# Nanobody design against an Anaerolineales antibiotic biosynthesis monooxygenase

The target was an antibiotic biosynthesis monooxygenase from an Anaerolineales bacterium, possibly one domain of a longer protein. The site posed a mixed chemical problem. Its middle is greasy, built from target residues such as V79, I82, I87, V90, M91 and L94, while target residues R16, H75, Q76, Q88 and D101 bring charge and polarity nearby. A binder had to cover the oily part without mishandling the polar part.

Target sequence: MKNKHGGNVSATTIKRIGTMTAQPDKGDELAAFAREIIMPALQMAEGCLSCELLRSQSDPNTIMIIEHWTSEAHHQASVKHIRPEDIQRVMGLLAGAPAGDYYHSLTLFQADHAE

The binder was a nanobody, numbered here sequentially along the chain, not by an antibody scheme.

Starting binder sequence: QVQLVESGGGLVQAGDSLRLSCAASGRTSGVWADGWFRQALGKEREFVAVILNVFDYTYYTDSVKGRFTISRDNAKNTVYLQMNSLKPEDTAVYYCARLVEIKDPRVYDPSDYDYWGQGTQVTVSS

Backbone model:
Amino acid sequence: MKNKHGGNVSATTIKRIGTMTAQPDKGDELAAFAREIIMPALQMAEGCLSCELLRSQSDPNTIMIIEHWTSEAHHQASVKHIRPEDIQRVMGLLAGAPAGDYYHSLTLFQADHAE
Amino acid sequence: QVQLVESGGGLVQAGDSLRLSCAASGRTSGVWADGWFRQALGKEREFVAVILNVFDYTYYTDSVKGRFTISRDNAKNTVYLQMNSLKPEDTAVYYCARLVEIKDPRVYDPSDYDYWGQGTQVTVSS
Repeated sequence: MKNKHGGNVSATTIKRIGTMTAQPDKGDELAAFAREIIMPALQMAEGCLSCELLRSQSDPNTIMIIEHWTSEAHHQASVKHIRPEDIQRVMGLLAGAPAGDYYHSLTLFQADHAE
Repeated sequence: QVQLVESGGGLVQAGDSLRLSCAASGRTSGVWADGWFRQALGKEREFVAVILNVFDYTYYTDSVKGRFTISRDNAKNTVYLQMNSLKPEDTAVYYCARLVEIKDPRVYDPSDYDYWGQGTQVTVSS
């Protein structure tokens, strides 16, 4: 995140990485839920700088969401954009409790011509 | 296994605030939810608040919405219940509980929770 003076205030932003694994044969449904419910909710949320939804190649029942936030508090507040009935639905798709953590970026490399 | 220890209860006057803490030790993986339940004298244990490991989503019983806030500090493996604008009807023993098994997508039933603390008394006088 940059301050309002076009600044170089780095290290105040944070990454959130979360993993969810579906019950057997519910991987497509979980992926659809993430794409249709979770991603729009994050896109709506104040402080969401970027978000990427990933699906594991080796276990298609597993998805990962890599999120970049202005702060932990912004990430925590984002859940208000998901309805209670949608939370109940996703709990019925999961094989176990989701895992996740917050990460500070230590370094980033981006190849400008790799695209 | 998991041990849960509540703290922060006490005697306060109506309108006061208290913050309850639930320090967990032992297993931290596979946790679905941490919750607060309460039991008033002569009544059954009832749901107060829960925080899920699904987007840190929170649920509250209607009588505490807007007054109580559940939160979590993962670094300390601790769950909190901030209780504001306390009323005499909030008087109860407050229990924290942890859900680690998948039984039911609804998390407000005390019979679904696997681990319980000893309870801490909250008494609100008028």

In the starting model, binder W32 in CDR1 covered target M91, L94, G96 and A97. From CDR2, V54 touched P98, F55 sat among M20, I38, V79, I82 and I87, and Y57 lay against V79, P84 and I87. P105 in CDR3 met M91. Structures and outcomes alike were computed, not measured, so real binding could differ from everything predicted here.

Each variant below was compared with the parent sequence, meaning the best design so far.

## V54->A

Following V54->A, the binder was predicted to bind the target much less tightly than the parent sequence. V54, in CDR2, had rested against target P98. With alanine there, the model offered no placement reliable enough to read contacts from. A plausible reason is size: alanine has less nonpolar surface to bury than valine. The parent sequence was kept.

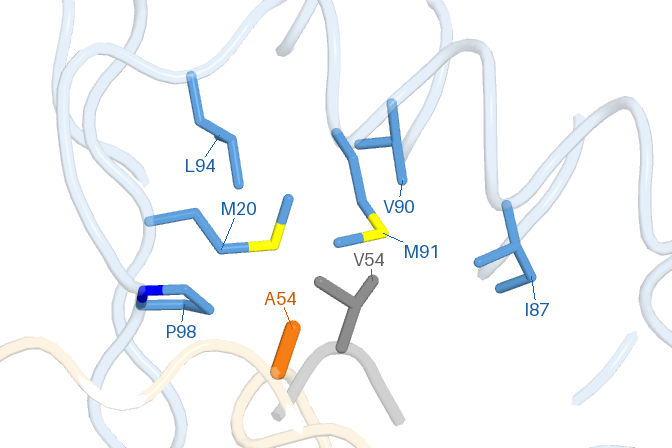
Close-up of V54->A, with the old side chain gray, the new one orange, and target residues M20, I87, V90, M91, L94 and P98 blue. In every panel, a dashed line is a polar contact in that particular model; the text counts only contacts that most of the models share.

## Y57->K

Basically, Y57->K pushed predicted binding nowhere. In CDR2, Y57 had lain against target V79, P84 and I87; K57 kept only V79. Swapping an aromatic ring for a charged, flexible chain might have been expected to cost something on such a greasy surface, and the lost contacts do not explain why it did not. The mutation was not carried forward.

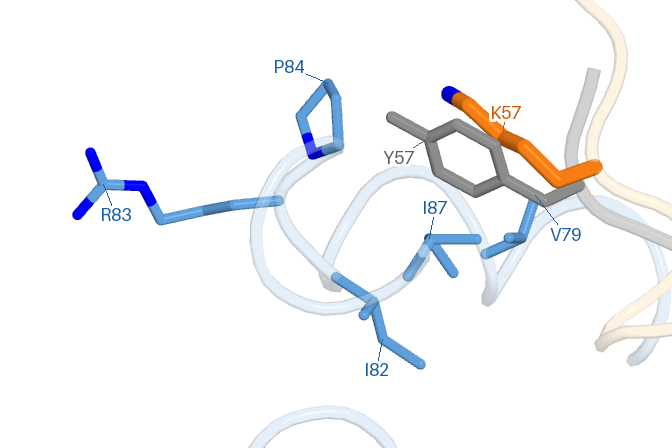
Close-up of Y57->K, showing target residues V79, I82, R83, P84 and I87.

## W32->F

The W32->F change seemed to hurt, by a large predicted margin. W32, in CDR1, had covered target M91, L94, G96 and A97. The model gave no trustworthy position for F32, so its contacts could not be compared. Phenylalanine is aromatic too, but smaller, and the likely inference is that it could not fill the space tryptophan had occupied. The parent sequence stayed in place.

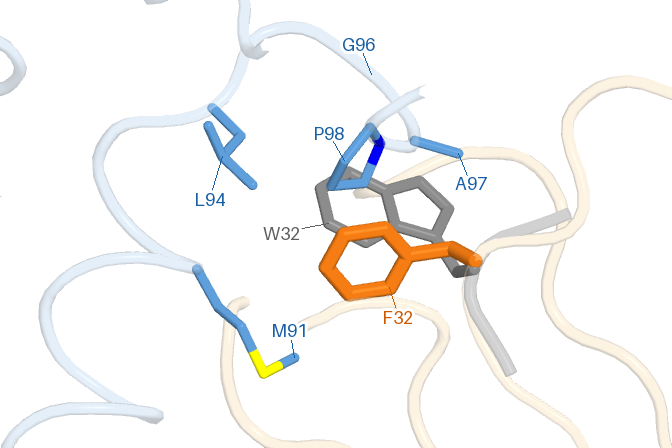
Close-up of W32->F, showing target residues M91, L94, G96, A97 and P98.

## D56->Y

Outcome for the D56->Y variant: binder likely tighter than the parent sequence. D56, in CDR2, had made no lasting contact with the target. Y56 formed a hydrogen bond with target R16 and lay against Q76 and Y102. Elsewhere, the side chain of binder N53 gained a hydrogen bond to the backbone of target P98. Tyrosine probably suited this spot because it offers both a broad ring and a polar hydroxyl. The variant became the new parent sequence.

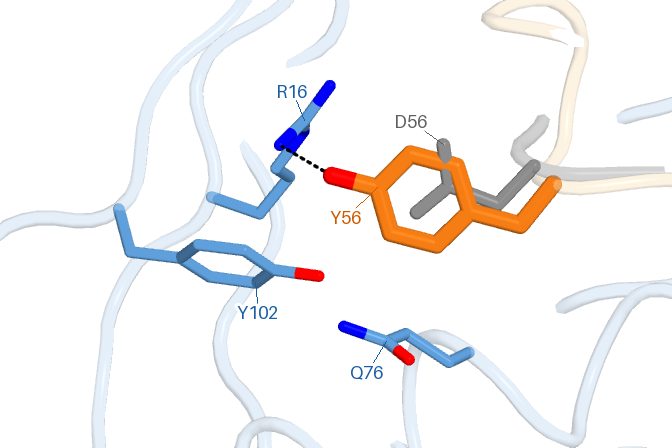
Close-up of D56->Y, showing target residues R16, Q76 and Y102.

## V54->I + Y56->G

For the V54->I + Y56->G variant, the interface with the target was predicted to bind worse. In the parent sequence, V54 touched target I87 and P98; I54 kept P98 but exchanged I87 for V90. At position 56, glycine gave up the hydrogen bond to R16 and the contacts with Q76 and Y102. Having no side chain, glycine could not replace them, which may account for part of the loss, but the two mutations were not separated. Neither was kept.

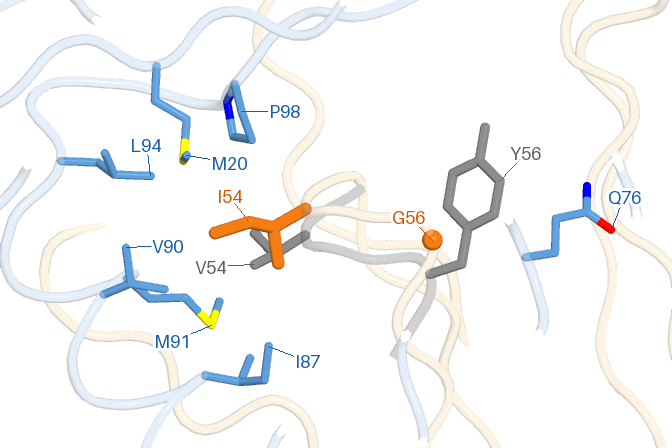
Close-up of V54->I + Y56->G, showing target residues M20, Q76, I87, V90, M91, L94 and P98.

## W32->F, with Y56 in place

Introducing W32->F into the newer parent sequence was predicted to lower binding. This time F32 had a readable position: it held on to target A97 and picked up P98, but lost M91, L94 and G96. The smaller ring again seemed unable to cover what tryptophan had covered. W32 was retained.

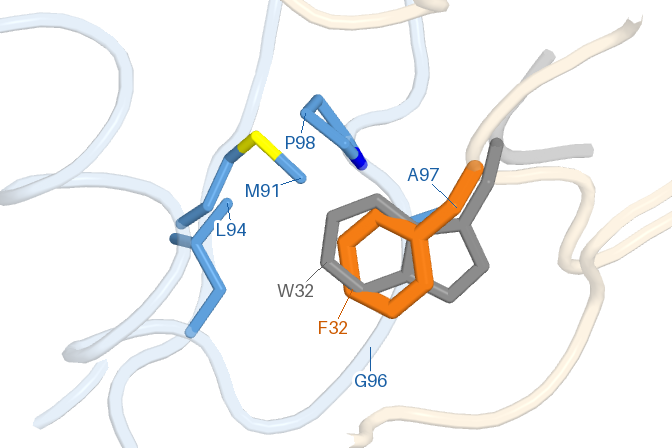
Close-up of W32->F in the parent sequence carrying Y56, showing target residues M91, L94, G96, A97 and P98.

## F55->Y

Following F55->Y, the binder was expected to bind the target less tightly. F55, in CDR2, had been surrounded by target I38, V79, I82 and I87. Y55 stayed near the first three and gained M20, but lost I87. The two side chains differ only by a hydroxyl, so the likely cost was placing a polar group among oily neighbors. F55 was retained.

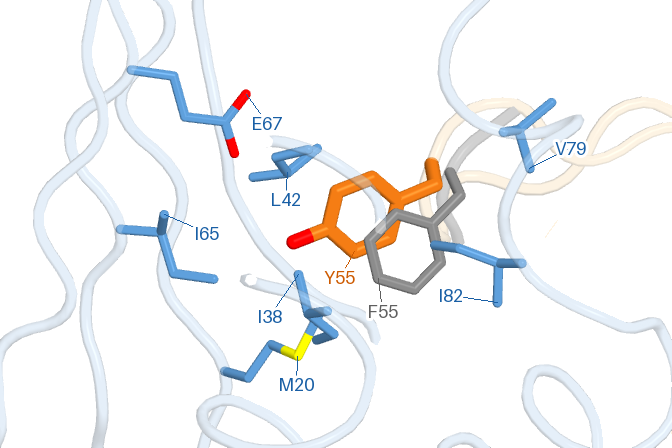
Close-up of F55->Y, showing target residues M20, I38, L42, I65, E67, V79 and I82.

## I102->V

Basically, I102->V pushed predicted binding nowhere. I102, in CDR3, had made only glancing contact with target A95, and V102 made no steady contact at all. With so little at stake in this pose, trimming the side chain probably had little to disturb. The parent sequence was unchanged.

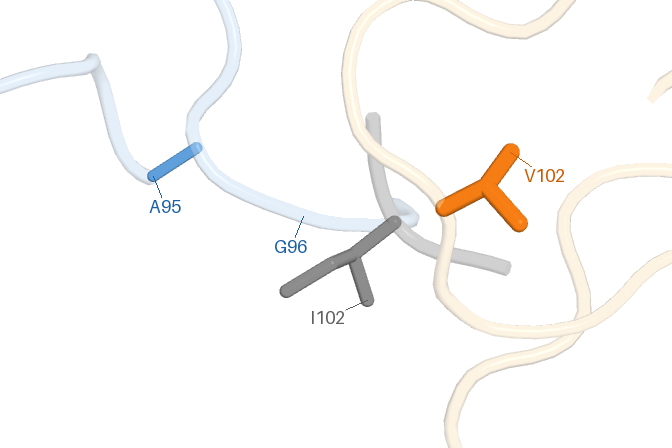
Close-up of I102->V, showing target residues A95 and G96.

## W32->F + Y56->G

The W32->F + Y56->G change seemed to hurt, and the predicted loss was large. The parent's W32 had covered M91, L94, G96 and A97 on the target, while Y56 had bonded to R16 and rested on Q76 and Y102. Neither replacement could be placed with confidence. Both mutations removed bulk, a likely contributor, though this variant alone cannot divide the blame. Neither was kept.

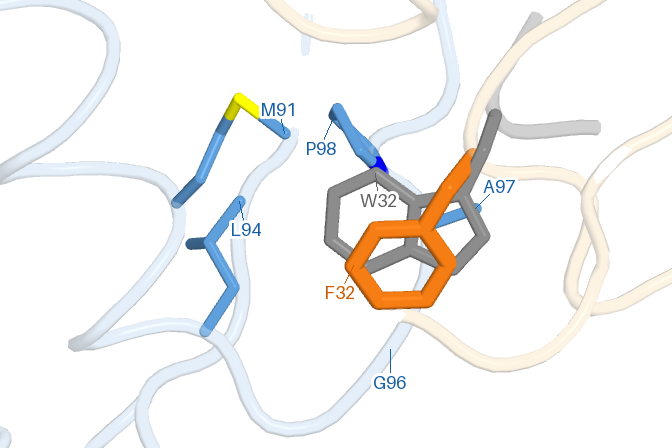
Close-up of W32->F from the paired variant, showing target residues M91, L94, G96, A97 and P98.

## Y57->H

Outcome for the Y57->H variant: binder likely looser than the parent sequence. H57 touched the same target residues as Y57 had: V79, P84 and I87. The contacts therefore do not explain the predicted loss, and they sit awkwardly beside the lysine variant, which touched less and held even. Y57 remained.

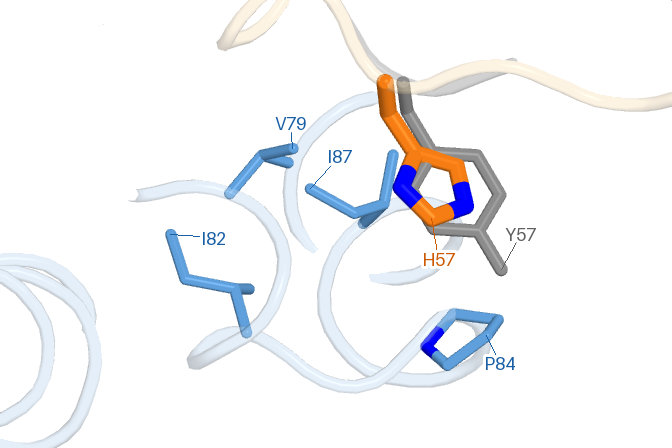
Close-up of Y57->H, showing target residues V79, I82, P84 and I87.

## I102->S

For the I102->S variant, the interface with the target was predicted to bind no differently. As with valine, the faint touch on target A95 disappeared. Serine is small and polar where isoleucine is bulky and greasy, so this CDR3 position probably contributed little in the pose of that parent sequence. I102 stayed.

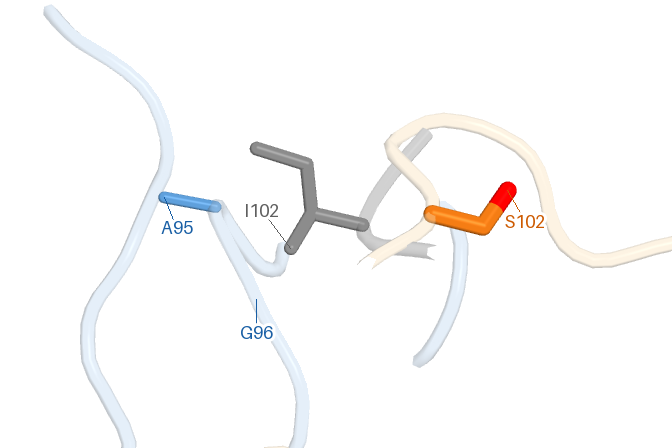
Close-up of I102->S, showing target residues A95 and G96.

## Y56->R + Y59->Q

Introducing Y56->R + Y59->Q was predicted to lower binding. R56 still lay against target Q76 but lost the hydrogen bond to R16 and the contact with Y102. Y59, also in CDR2, had hydrogen-bonded to target Q88, and Q59 made no steady contact. Placing arginine near the target's own R16 may have brought repulsion between like charges, but either mutation could have caused the loss. Both were dropped.

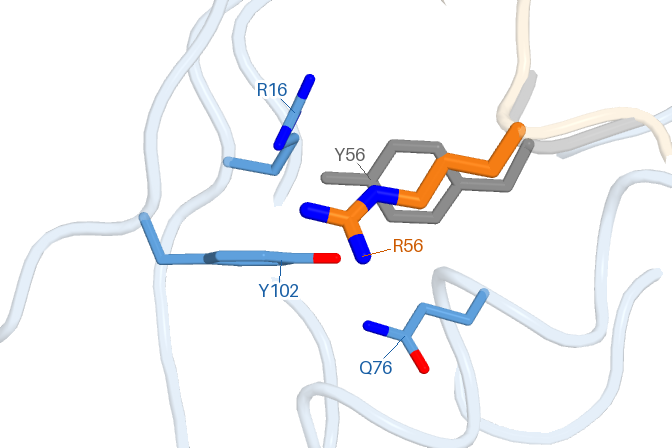
Close-up of Y56->R, showing target residues R16, Q76 and Y102.

## N53->S + Y56->L

Following N53->S + Y56->L, the binder was predicted to bind the target as tightly as the parent sequence. N53 in CDR2 had used its side chain to hydrogen-bond to the backbone of target P98; S53 merely rested against P98. L56 gave up the bond to R16 and only grazed Q76 and Y102. The contacts looked poorer, yet the prediction held level, and they do not show why. The parent sequence was kept.

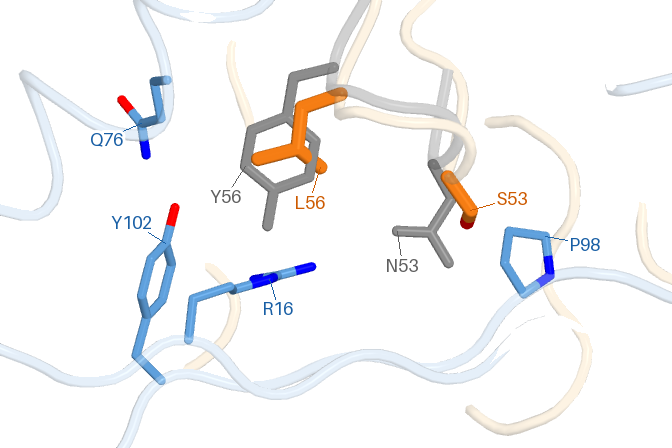
Close-up of N53->S + Y56->L, showing target residues R16, Q76, P98 and Y102.

## G30->S

Basically, G30->S pushed predicted binding downward. G30, in CDR1, had only brushed target A97, and S30 did the same. Nothing in the contacts accounts for the drop. Glycine remained at position 30.

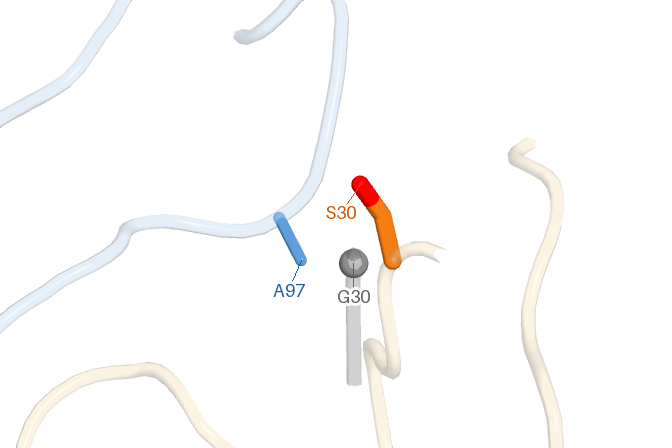
Close-up of G30->S, showing target residue A97.

## V54->F

The V54->F change seemed to help, according to the prediction. V54 had touched target I87 and P98. F54 instead spread over G18, M20, P98, A99 and G100, and its backbone formed a hydrogen bond with R16. There were trades nearby: F55 gained V90 but lost I38 and V79, Y56 gained H75, and N53 lost its bond to the P98 backbone. The larger aromatic side chain probably paid off by burying more nonpolar surface. F54 entered the new parent sequence.

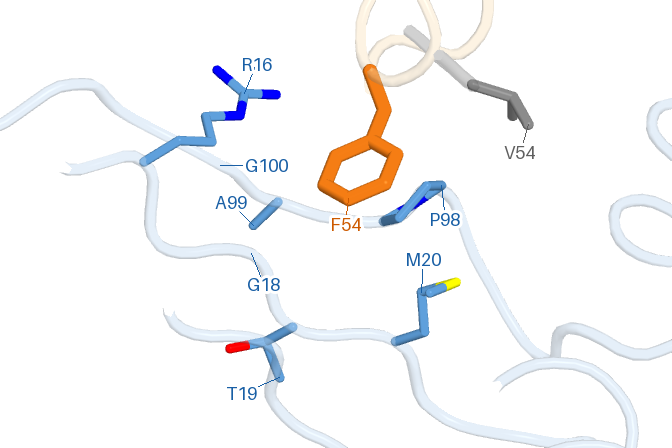
Close-up of V54->F, showing target residues R16, G18, T19, M20, P98, A99 and G100.

## G30->Y + Y57->M

Outcome for the G30->Y + Y57->M variant: binder likely tighter than the parent sequence. Y30 lay against target A99, where glycine had only brushed A97. M57 kept V79, P84 and I87 and added I82. Farther off, framework residue N74 gained a hydrogen bond to D101 and contact with Y102, and I102 reached L94. In exchange, W32 lost L94 and G96, and L52 lost M91. Methionine's flexible, nonpolar chain suits a greasy surface, but the gain belongs to the pair and cannot be assigned to either mutation. Both were carried forward.

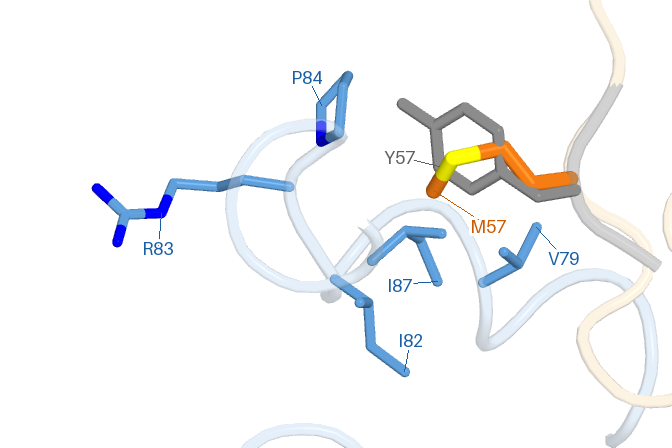
Close-up of Y57->M, showing target residues V79, I82, R83, P84 and I87.

## F54->I

For the F54->I variant, the interface with the target was predicted to bind far worse. F54 had covered G18, M20, P98, A99 and G100 on the target, with its backbone bonded to R16. I54 had no dependable modelled position. Isoleucine is greasy but smaller and not aromatic, so it probably could not cover the same area. F54 stayed.

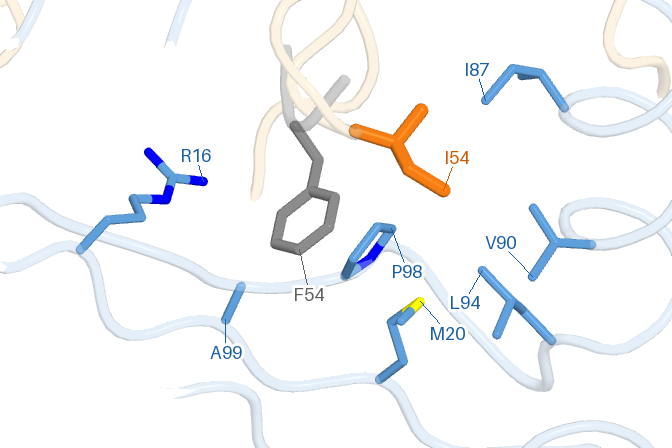
Close-up of F54->I, showing target residues R16, M20, I87, V90, L94, P98 and A99.

## The design that came out ahead

The best design overall carried G30->Y, V54->F, D56->Y and Y57->M. It was predicted to bind far better than the starting binder, through an interface modelled with confidence.

Final binder sequence: QVQLVESGGGLVQAGDSLRLSCAASGRTSYVWADGWFRQALGKEREFVAVILNFFYMTYYTDSVKGRFTISRDNAKNTVYLQMNSLKPEDTAVYYCARLVEIKDPRVYDPSDYDYWGQGTQVTVSS

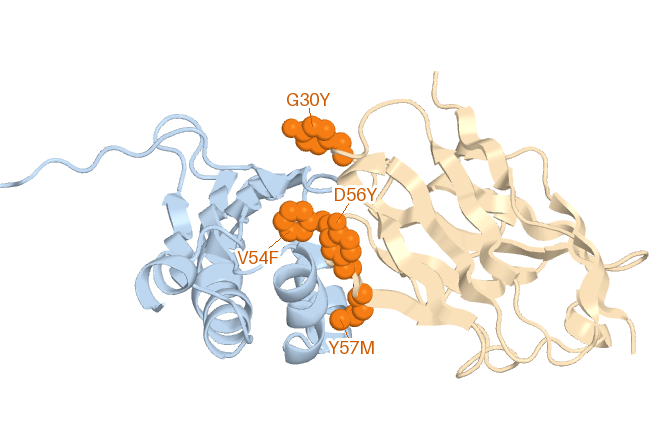
The whole final complex, with the target pale blue, the binder pale orange, and the side chains that differ from the start shown as orange spheres.

## What this target wants from a binder

The predictions favor a broad, mostly nonpolar CDR2 supported by a large aromatic residue in CDR1. Position 32 wants tryptophan: phenylalanine was predicted to be worse each time it appeared, twice alone and once in a pair. Position 54 wants phenylalanine. Alanine and isoleucine each fell far behind when tested alone, though against different parents, and valine was beaten by phenylalanine. Position 55 also favors phenylalanine, since tyrosine's extra hydroxyl came with a predicted loss.

At position 56, tyrosine is preferred to aspartate. Leucine held level alongside N53->S, so an aromatic ring may not be essential. Glycine and arginine appeared only in losing pairs, which makes them doubtful choices, not proven faults. Position 57 is harder to read: lysine was neutral, histidine worse, and methionine part of a winning pair. Methionine is the sensible default, but its own share is unknown. The same doubt covers Y30, although serine there was predicted to hurt.

I102 deserves a fresh look. It tolerated valine and serine while it hardly met the target, but in the final model it lies against M91, L94, G96 and A97, so that tolerance may no longer hold. What the predictions most clearly advise against is shrinking the side chains at positions 32 and 54.